Changing a minibinder for a thioredoxin fold protein

The target is a thioredoxin fold domain-containing protein from Alphaproteobacteria, possibly just one domain of it.

Target sequence: MNFMRKSGWAFLAVVMLTYTLPNVAASEFAKREDGIHAQTWFKNLSFLELRDDLAEATKAGKGLVVIFEQKGCGSCKKLHEINFANKKLVKFISKNFDVLQINMYGSKEVTDMDGSAIKERKYAERVLVQFTPTTLFYGKTGKEIFRIPGYLSPKFYRRAFEYVLDRGPQRKILFPRWSRDRARAEKAKGGS

Starting binder sequence: MLSQDDYDIIFYEILVFLEILKKFTKDEEDKKIIQSLYDLLFQLYIKIVEKLDKEEDEKDEDE

The two are predicted to dock like this:
């Protein structure tokens, strides 16, 4: 009887289905060629011409952000695997900001706001980036208005972006004070 | 024991002072040192606030 041939065919079909589904979904934390983390929602088509990037973000009603990273950075890994795995956080950031990456030790060309062209490494030195990750926010004039040195948990990372959207730096309110005032306001609305 | 208000006052004064100090510093190596101090104190402040915020959330849930 041919029962064994029918069972063999069904086994192969099941194996093919299970093999193709689970393994394809595991690639969302890909790396760039230079070894820093990648995100599909970053402005990956940027030539790092920062004046043009700022003008484009502003035209779209967005702010401009640069995240400085390096290969083998444990806190950068946390940023991507914890914070950027949070879909609500990513949606909030990508709606309001264009996000660029700069490799702190990289050799890609960056055209600064003054029109000077320098390597990523030299740009990071120029803006005094000494820790990774560092998240740097630009104002409409192209000057730095705020930075996040190091890793923040998703809650406080979001608060930092909200602080910038509320024009906290321009209003001369420091982030620690703004963050606490926001926490108090949230508590008063929701009750204890 | 320091309150959140006490920490906010202390770190506000320190971070403002470091920003002013950096602004009037000419030497590039000294600017790097000042920026490193700012960055570390920023992280220390956030660590303290995250801890206090977590303790407050736990208290509210227990009510």
């Amino acid at each position: 009887m041919n029962f064994m041939r029918k069972s063999g065919w069904a086994f192969l079909a099941v194996v093919m289905l299970t093999y193709t589904l689970p393994n394809v979904a595991a690639s969302e934390f890909a790396k760039r060629e230079d070894g820093i983390h990648a995100q599909t929602w970053f402005k990956n088509l940027s030539f790092l011409e920062l004046r043009d990037d700022l003008a484009e973000a502003t035209k779209a009603g967005k702010g401009l952000v640069v995240i400085f990273e390096q290969k083998g950075c444990g806190s950068c890994k946390k940023l991507h695997e914890i914070n950027f795995a949070n879909k609500k956080l990513v949606k909030f950031i990508s709606k309001n900001f264009d996000v660029l990456q700069i490799n702190m030790y990289g050799s890609k060309e960056v055209t600064d706001m003054d029109g000077s062209a320098i390597k990523e490494r030299k740009y990071a030195e120029r803006v005094l980036v000494q820790f990774t990750p560092t998240t740097l926010f630009y104002g409409k004039t192209g000057k730095e208005i705020f930075r996040i040195p190091g890793y923040l948990s998703p809650k406080f990372y979001r608060r930092a972006f909200e602080y910038v959207l509320d024009r906290g730096p321009q209003r001369k309110i420091l982030f620690p004070r703004w963050s606490r005032d926001r926490a108090r306001a949230e508590k008063a609305k929701g009750g204890s | 024991m320091l309150s959140q208000d006490d920490y906010d006052i202390i770190f506000y004064e320190i971070l403002v002072f470091l920003e002013i100090l950096k602004k009037f510093t000419k030497d590039e190596e000294d600017k790097k040192i000042i920026q490193s101090l700012y960055d570390l104190l920023f992280q220390l402040y956030i660590k303290i606030v995250e801890k206090l915020d977590k303790e407050e959330d736990e208290k509210d849930e227990d009510e």

Nobody has measured binding here; every structure and outcome is a computed prediction.

What is the net effect on binding of E63K? None is predicted. This last residue of the binder sits in a loop and makes no lasting contact with the target, whichever charge it carries. The starting design remains the parent, our best design so far and the basis for the next mutant.

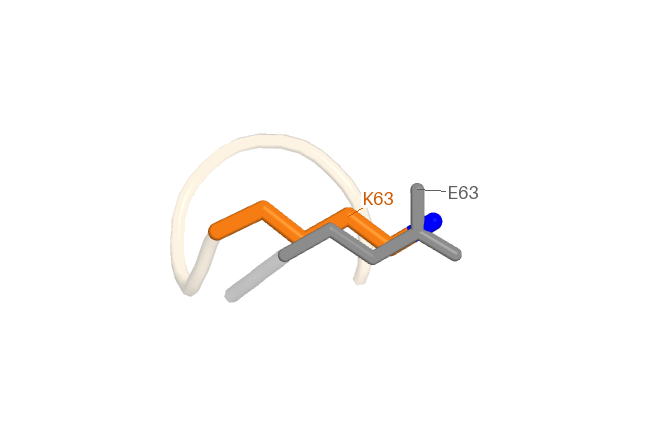
E63K, with the old binder laid onto the new pose and no target residue near enough to draw; close-ups show old side chains gray, new ones orange and target residues blue. Dashes in these pictures mark polar contacts in a single prediction; a bond that most other predictions lack is treated as absent in the text.

Is S36E+V49L+D53R, all on the binder's second helix, worth making? Probably not; binding is predicted to fall. Position 36 trades a hydrogen bond with the target's Q130 for contact with F131, and 49 moves from the target's F156 to P176. Arginine at 53 replaces a salt bridge to the target's K155 with a nearby like charge, a plausible cause of the loss. We keep the parent.

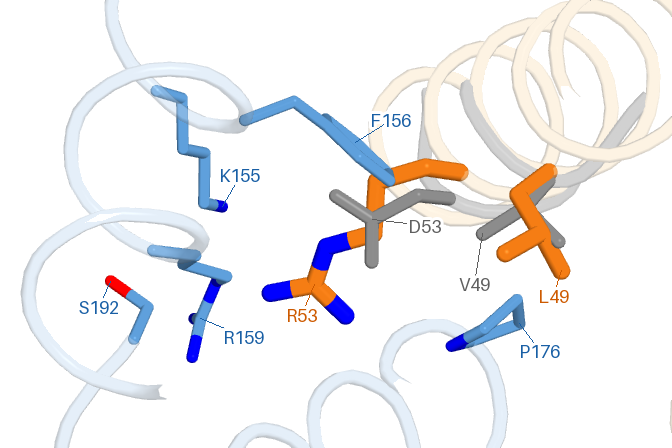
D53R and V49L with the target's K155, F156, R159 and P176.

Does D53E lose or gain affinity? It gains, by prediction. Aspartate pairs with the target's K155 and rests against F156; glutamate gives up that ring but reaches both K155 and R159. One extra methylene probably lets the negative charge serve this basic patch better. This mutant becomes the parent.

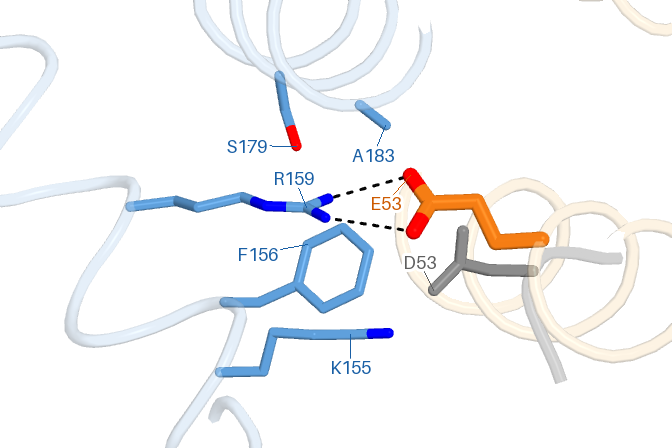
D53E with the target's K155, F156 and R159.

What does Q43G+E50Y+D60T do to binding overall? The prediction is a large loss. Binder Q43 gives up hydrogen bonds to the backbone of the target's P149 and Y151, E50 its hold on S153 and F156, and D60 its salt bridge to K187. None of the replacements keeps a contact, and glycine may also weaken the helix. We cannot apportion the blame, and the parent stays.

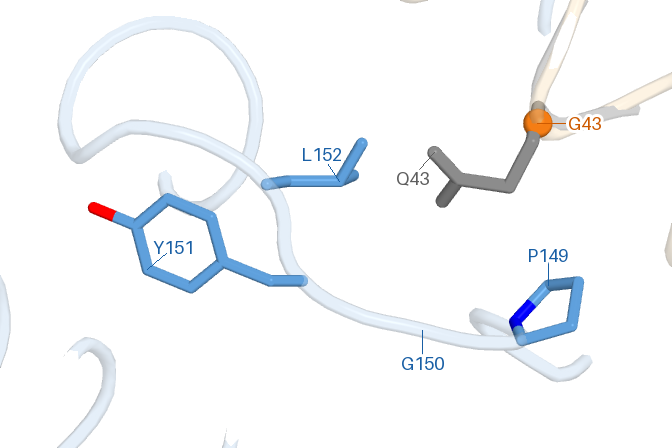
Q43G with the target's P149, G150, Y151 and L152.

Is I46H worth a try? Not for binding, where no change is expected. Isoleucine sits among the target's nonpolar L152, F156, F175 and P176, while histidine keeps only L152 and F175. Meanwhile Y12, on the binder's first helix, picks up the target's P176 and R177, which may compensate. We leave it behind.

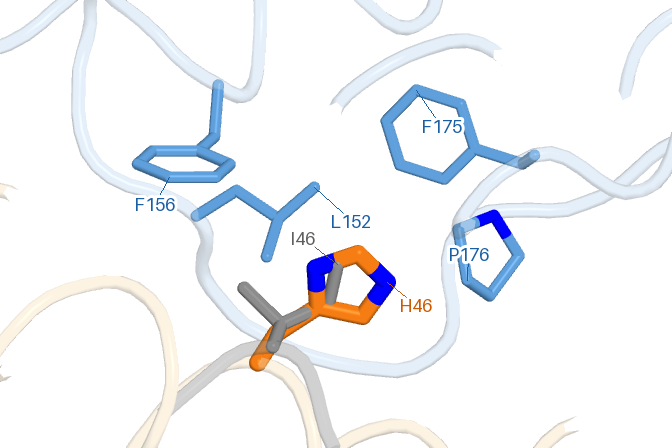
I46H with the target's L152, F156, F175 and P176.

Which way does affinity go with K22Y+Q35W+L40W? Sharply down, in the prediction. Binder position 22 only grazes the target's L128 before and after. W35 adds the target's R147 to its L128 contact, and W40 reaches F131, though binder K31 loses L128. These contacts do not explain so large a drop, but they do show that more touching need not help. The parent stands.

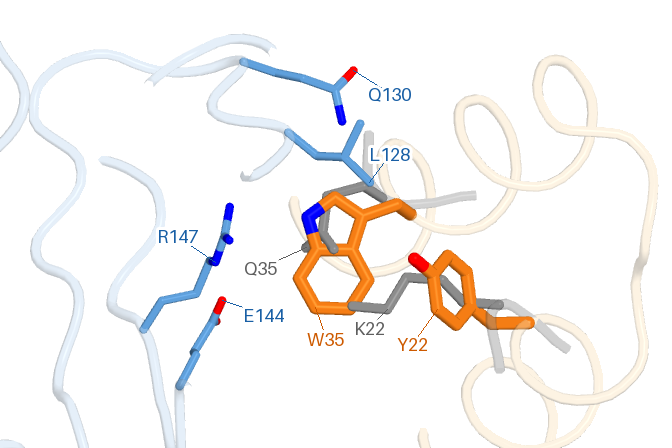
Q35W and K22Y with the target's L128, Q130 and R147.

What is the net result of Q4A+D5E+Q43R? Predicted binding is about the same. On the binder's first helix, A4 loosens its contact with the target's R180, and E5 loses the salt bridges to R180 and R184. R43 swaps backbone hydrogen bonds for a place against the target's F131 and P149. A new salt bridge from binder D8 to the target's R177 may offset the losses. Nothing is carried forward.

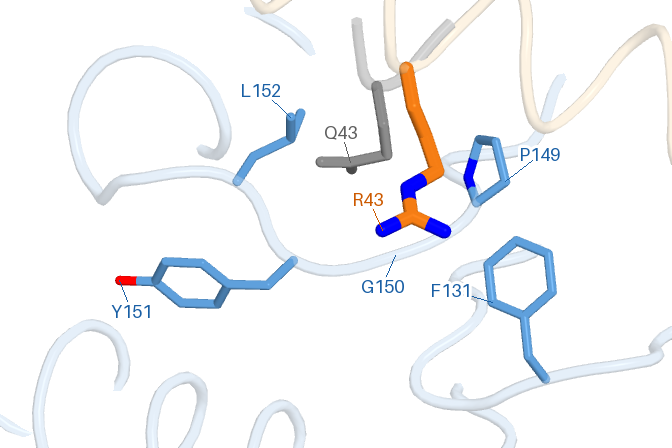
Q43R with the target's F131, P149, G150 and Y151.

Would D8E+K32R+L40H+Y45F pay off? No change in binding is expected. Most of these changes preserve the chemistry: E8 still pairs with the target's R180, R32 stays against Q130 while adding a backbone hydrogen bond, and F45 covers P176 as tyrosine does. H40 gains the target's F131, with no evident benefit. We stay with the parent.

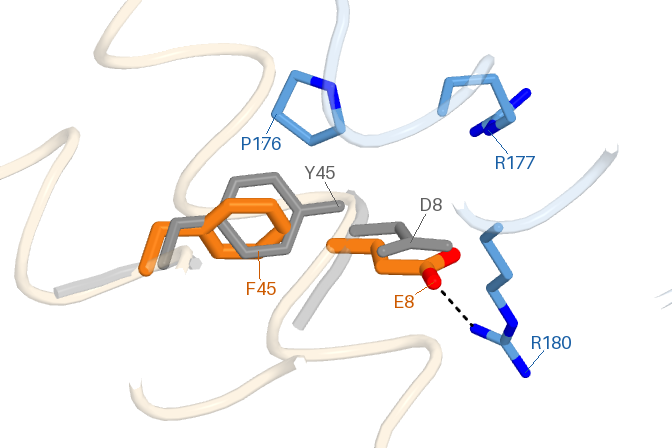
D8E and Y45F with the target's P176, R177 and R180.

Does F42Y gain affinity or lose it? Neither, as modelled. The binder's phenylalanine lies against the target's F146, P149 and F175. Tyrosine exchanges P149 for P176 and hydrogen bonds to the F175 backbone, while binder Q43 loses its bond to the target's Y151. The site seems to accept either ring, and the parent keeps F42.

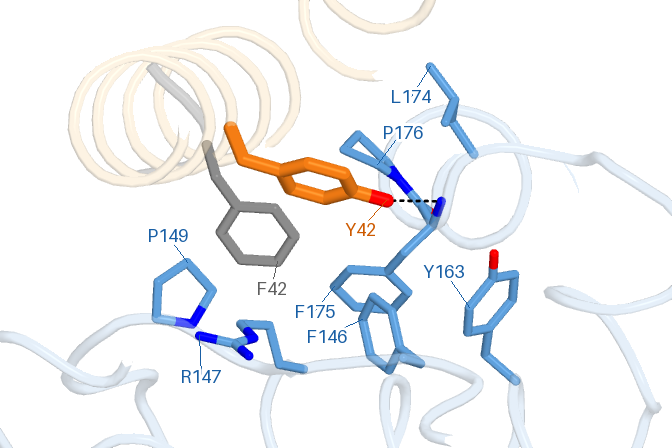
F42Y with the target's F146, P149, F175 and P176.

Taken together, what do Y7V+Q43M+D57N+D60N do? They bring a predicted gain in binding. Binder position 7 stays off the target, 57 still only brushes the target's K187, and N60 gives up the salt bridge to it. M43 replaces backbone hydrogen bonds with close contact along the target's P149, G150 and L152, and binder D8 gains a bridge to R177. A flexible nonpolar chain may suit that loop, though no change is tested alone. This is our new parent.

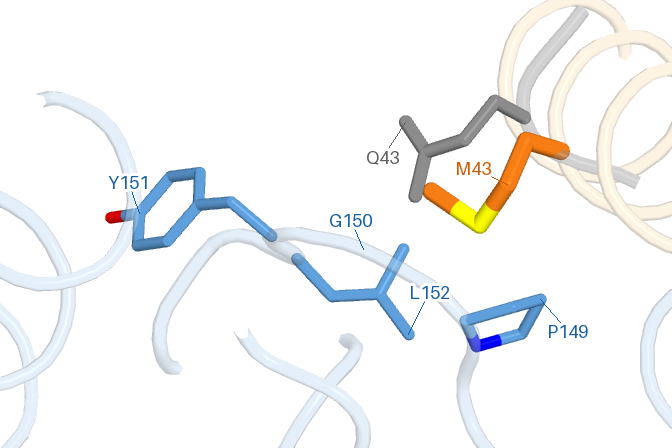
Q43M with the target's P149, G150, Y151 and L152.

Is V16K+S36K+V49S worth having? Probably, yes; binding is predicted to improve. Binder position 16 stays clear of the target, and K36 keeps the target's F131 but drops the hydrogen bond to Q130. Where valine simply leans on the target's P176 and R180, S49 hydrogen bonds to the backbone of the former and to the latter. Binder L52 also gains the target's R180, and E53 gains A183. The small hydroxyl is a plausible contributor, but the credit belongs to the set, which joins the parent.

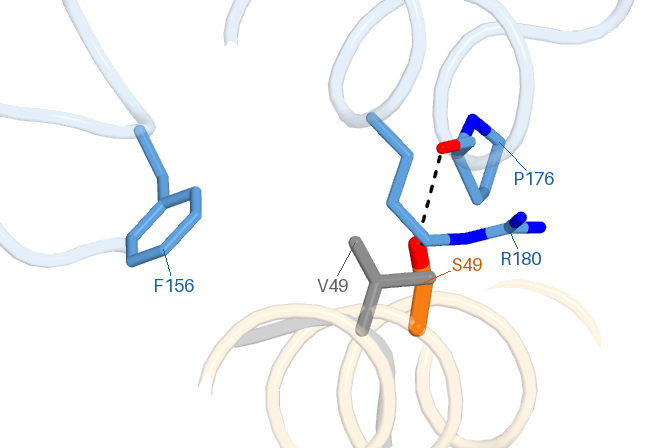
V49S with the target's F156, P176 and R180.

Is affinity gained or lost with K22R+E50H+L52I? Much is lost, by prediction. R22 leaves the edge of the target's L128, H50 keeps glutamate's contact with F156, and I52 no longer reaches R180. The binder settles differently, and its Q4 loses hydrogen bonds to the target's R180 and R184. Removing an acid near a basic surface may hurt too. We retain the parent.

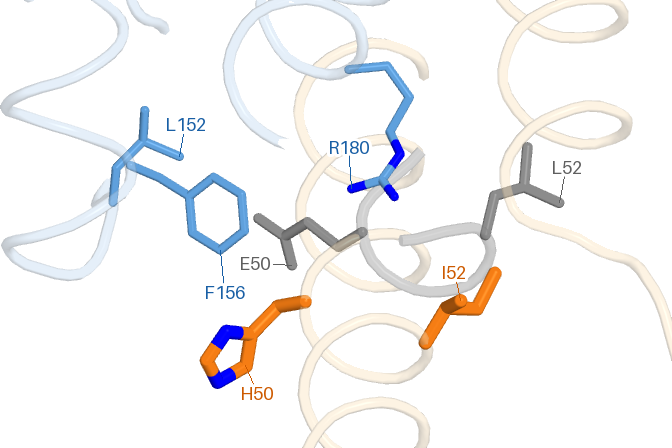
E50H and L52I with the target's L152, F156 and R180.

Where does K31W+F42I+E53Q+N57Y leave binding on balance? Far weaker, in the model. Binder positions 31 and 57 have little contact before or after. I42 keeps the target's P149 but loses F146 and F175, and Q53, similar to glutamate in shape but uncharged, loses the salt bridges to K155 and R159. Either loss could matter, and the parent is unchanged.

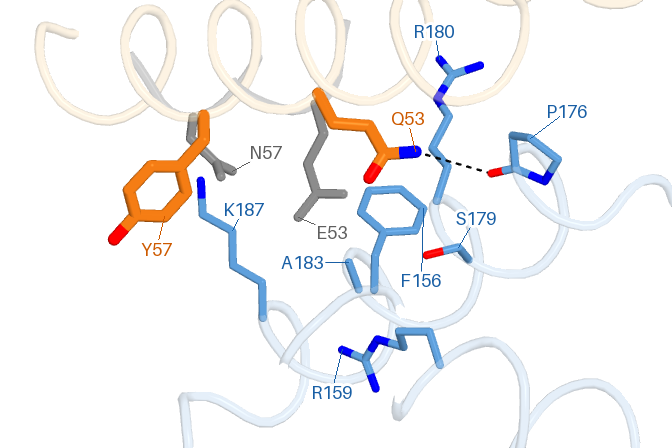
E53Q and N57Y with the target's R159, R180, A183 and K187.

Should we make Q4E+F11D+E50V? Probably not; a steep fall in binding is predicted. E4 turns hydrogen bonds with the target's R180 and R184 into salt bridges, D11 loses a faint contact with L174, and V50 still meets F156. Binder L52 slips off the target's R180, but the contacts hardly explain the size of the drop. Notice that every mutant replacing E50 has fared badly, always alongside other changes. The parent stays.

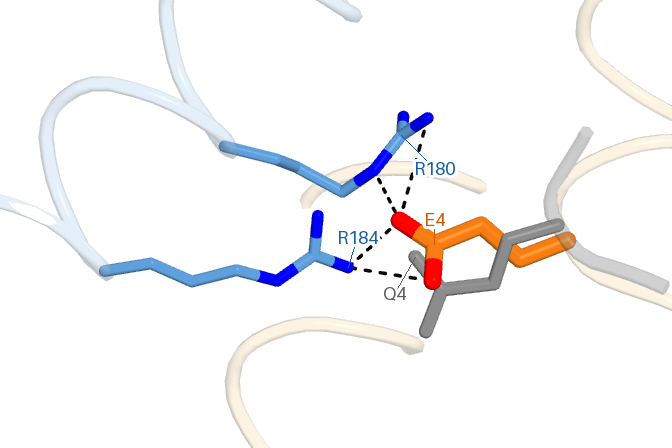
Q4E with the target's R180 and R184.

Does L15F+K32D+D39G+E53V raise or lower affinity? It lowers predicted affinity greatly. F15 reaches the target's P176 and D32 adds a hydrogen bond to Q130. However, G39 all but loses the target's F131 and P149, and V53 cannot form salt bridges with K155 and R159. The new contacts apparently fail to cover those losses, so we discard the mutant.

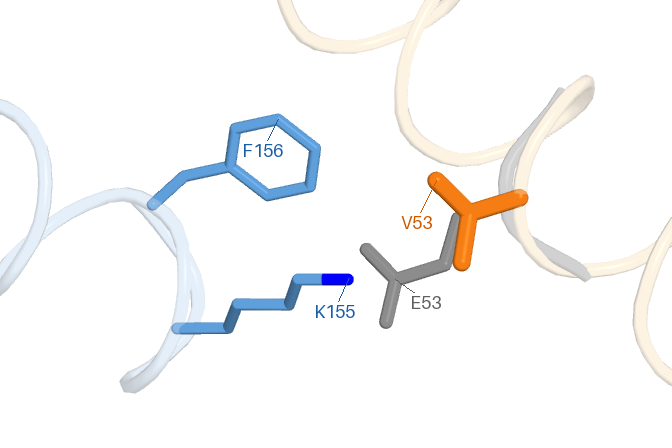
E53V, with the old binder laid onto the new pose, beside the target's K155 and F156.

What is the overall effect of F11L+L15Y+I46M+E53K? A net loss in binding is predicted. L11 and Y15 both close in on the target's L174, and M46 adds F156 to isoleucine's contacts. K53, however, loses hold of the target altogether, as we might expect of a positive charge facing K155 and R159. That reversal probably outweighs the added nonpolar contact. Again we keep the parent.

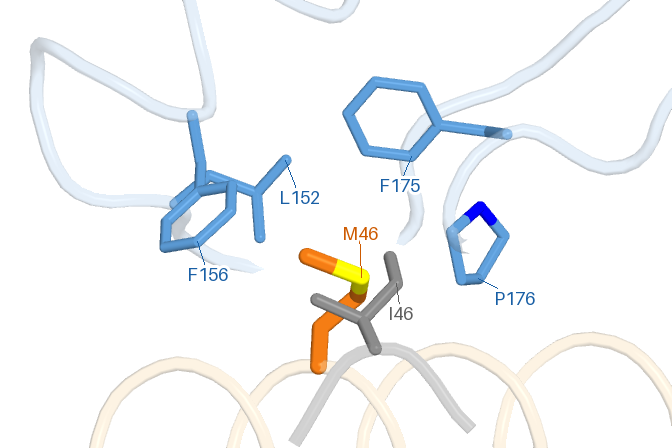
I46M with the target's L152, F156, F175 and P176.

Is there anything to gain from D8Q+M43I+S49I+E53A? Probably not; binding is predicted to fall a long way. Q8 loses the salt bridges to the target's R177 and R180, and I43 keeps P149 but not G150. I49 trades hydrogen bonds with the target's P176 and R180 for contact with F156, while A53 lets go entirely. With so many polar links gone, it is unsurprising that the binder moves on the target. The parent stands.

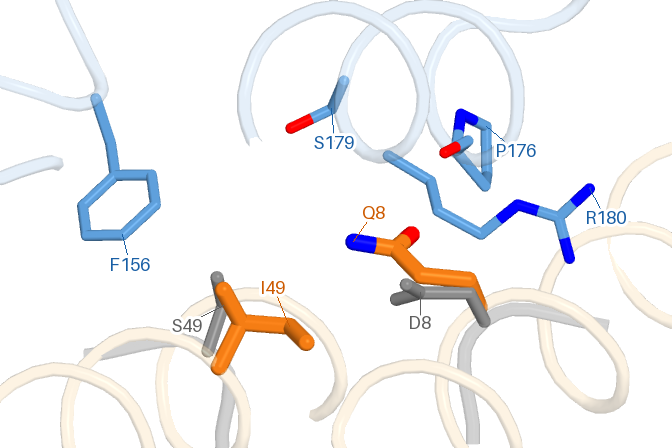
D8Q and S49I, with the old binder laid onto the new pose, beside the target's F156, P176 and R180.

The best design overall is therefore the starting binder with Y7V+V16K+S36K+Q43M+V49S+E53E's parent change D53E+D57N+D60N, that is, the three accepted mutants combined. It is predicted to bind far better than the start, with a confidently modelled interface.

Final binder sequence: MLSQDDVDIIFYEILKFLEILKKFTKDEEDKKIIQKLYDLLFMLYIKISEKLEKEENEKNEDE

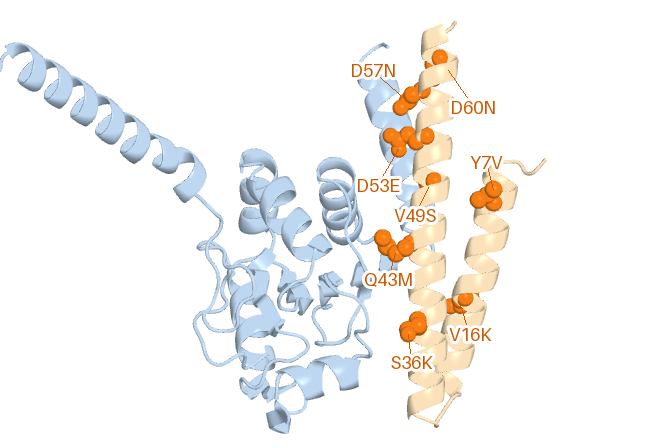
The final complex, with the target pale blue, the binder pale orange and side chains that differ from the start as orange spheres.

So what does this target want? The predictions favor acids facing its basic helices. The clearest case is glutamate at binder position 53, pairing with the target's K155 and R159, since that change helps on its own. Binder D5, D8 and E56 pair with the target's R177, R180 and R184, and Q4 adds hydrogen bonds there.

Along the binder's second helix, the predictions favor an aromatic ring at 42 against the target's F146 and F175, another at 45 over P176, and isoleucine at 46 by L152, though histidine is tolerated there. Methionine at 43, along the target's P149 and G150, and serine at 49, bonding to P176 and R180, belong to improved mutants but are never tested alone.

They disfavor a neutral or positive residue at binder position 53. With less certainty, because the changes come in groups, they also argue against replacing E50, glycine at 39 or 43, larger nonpolar side chains at 49, and crowding positions 22, 35 and 40 with big rings.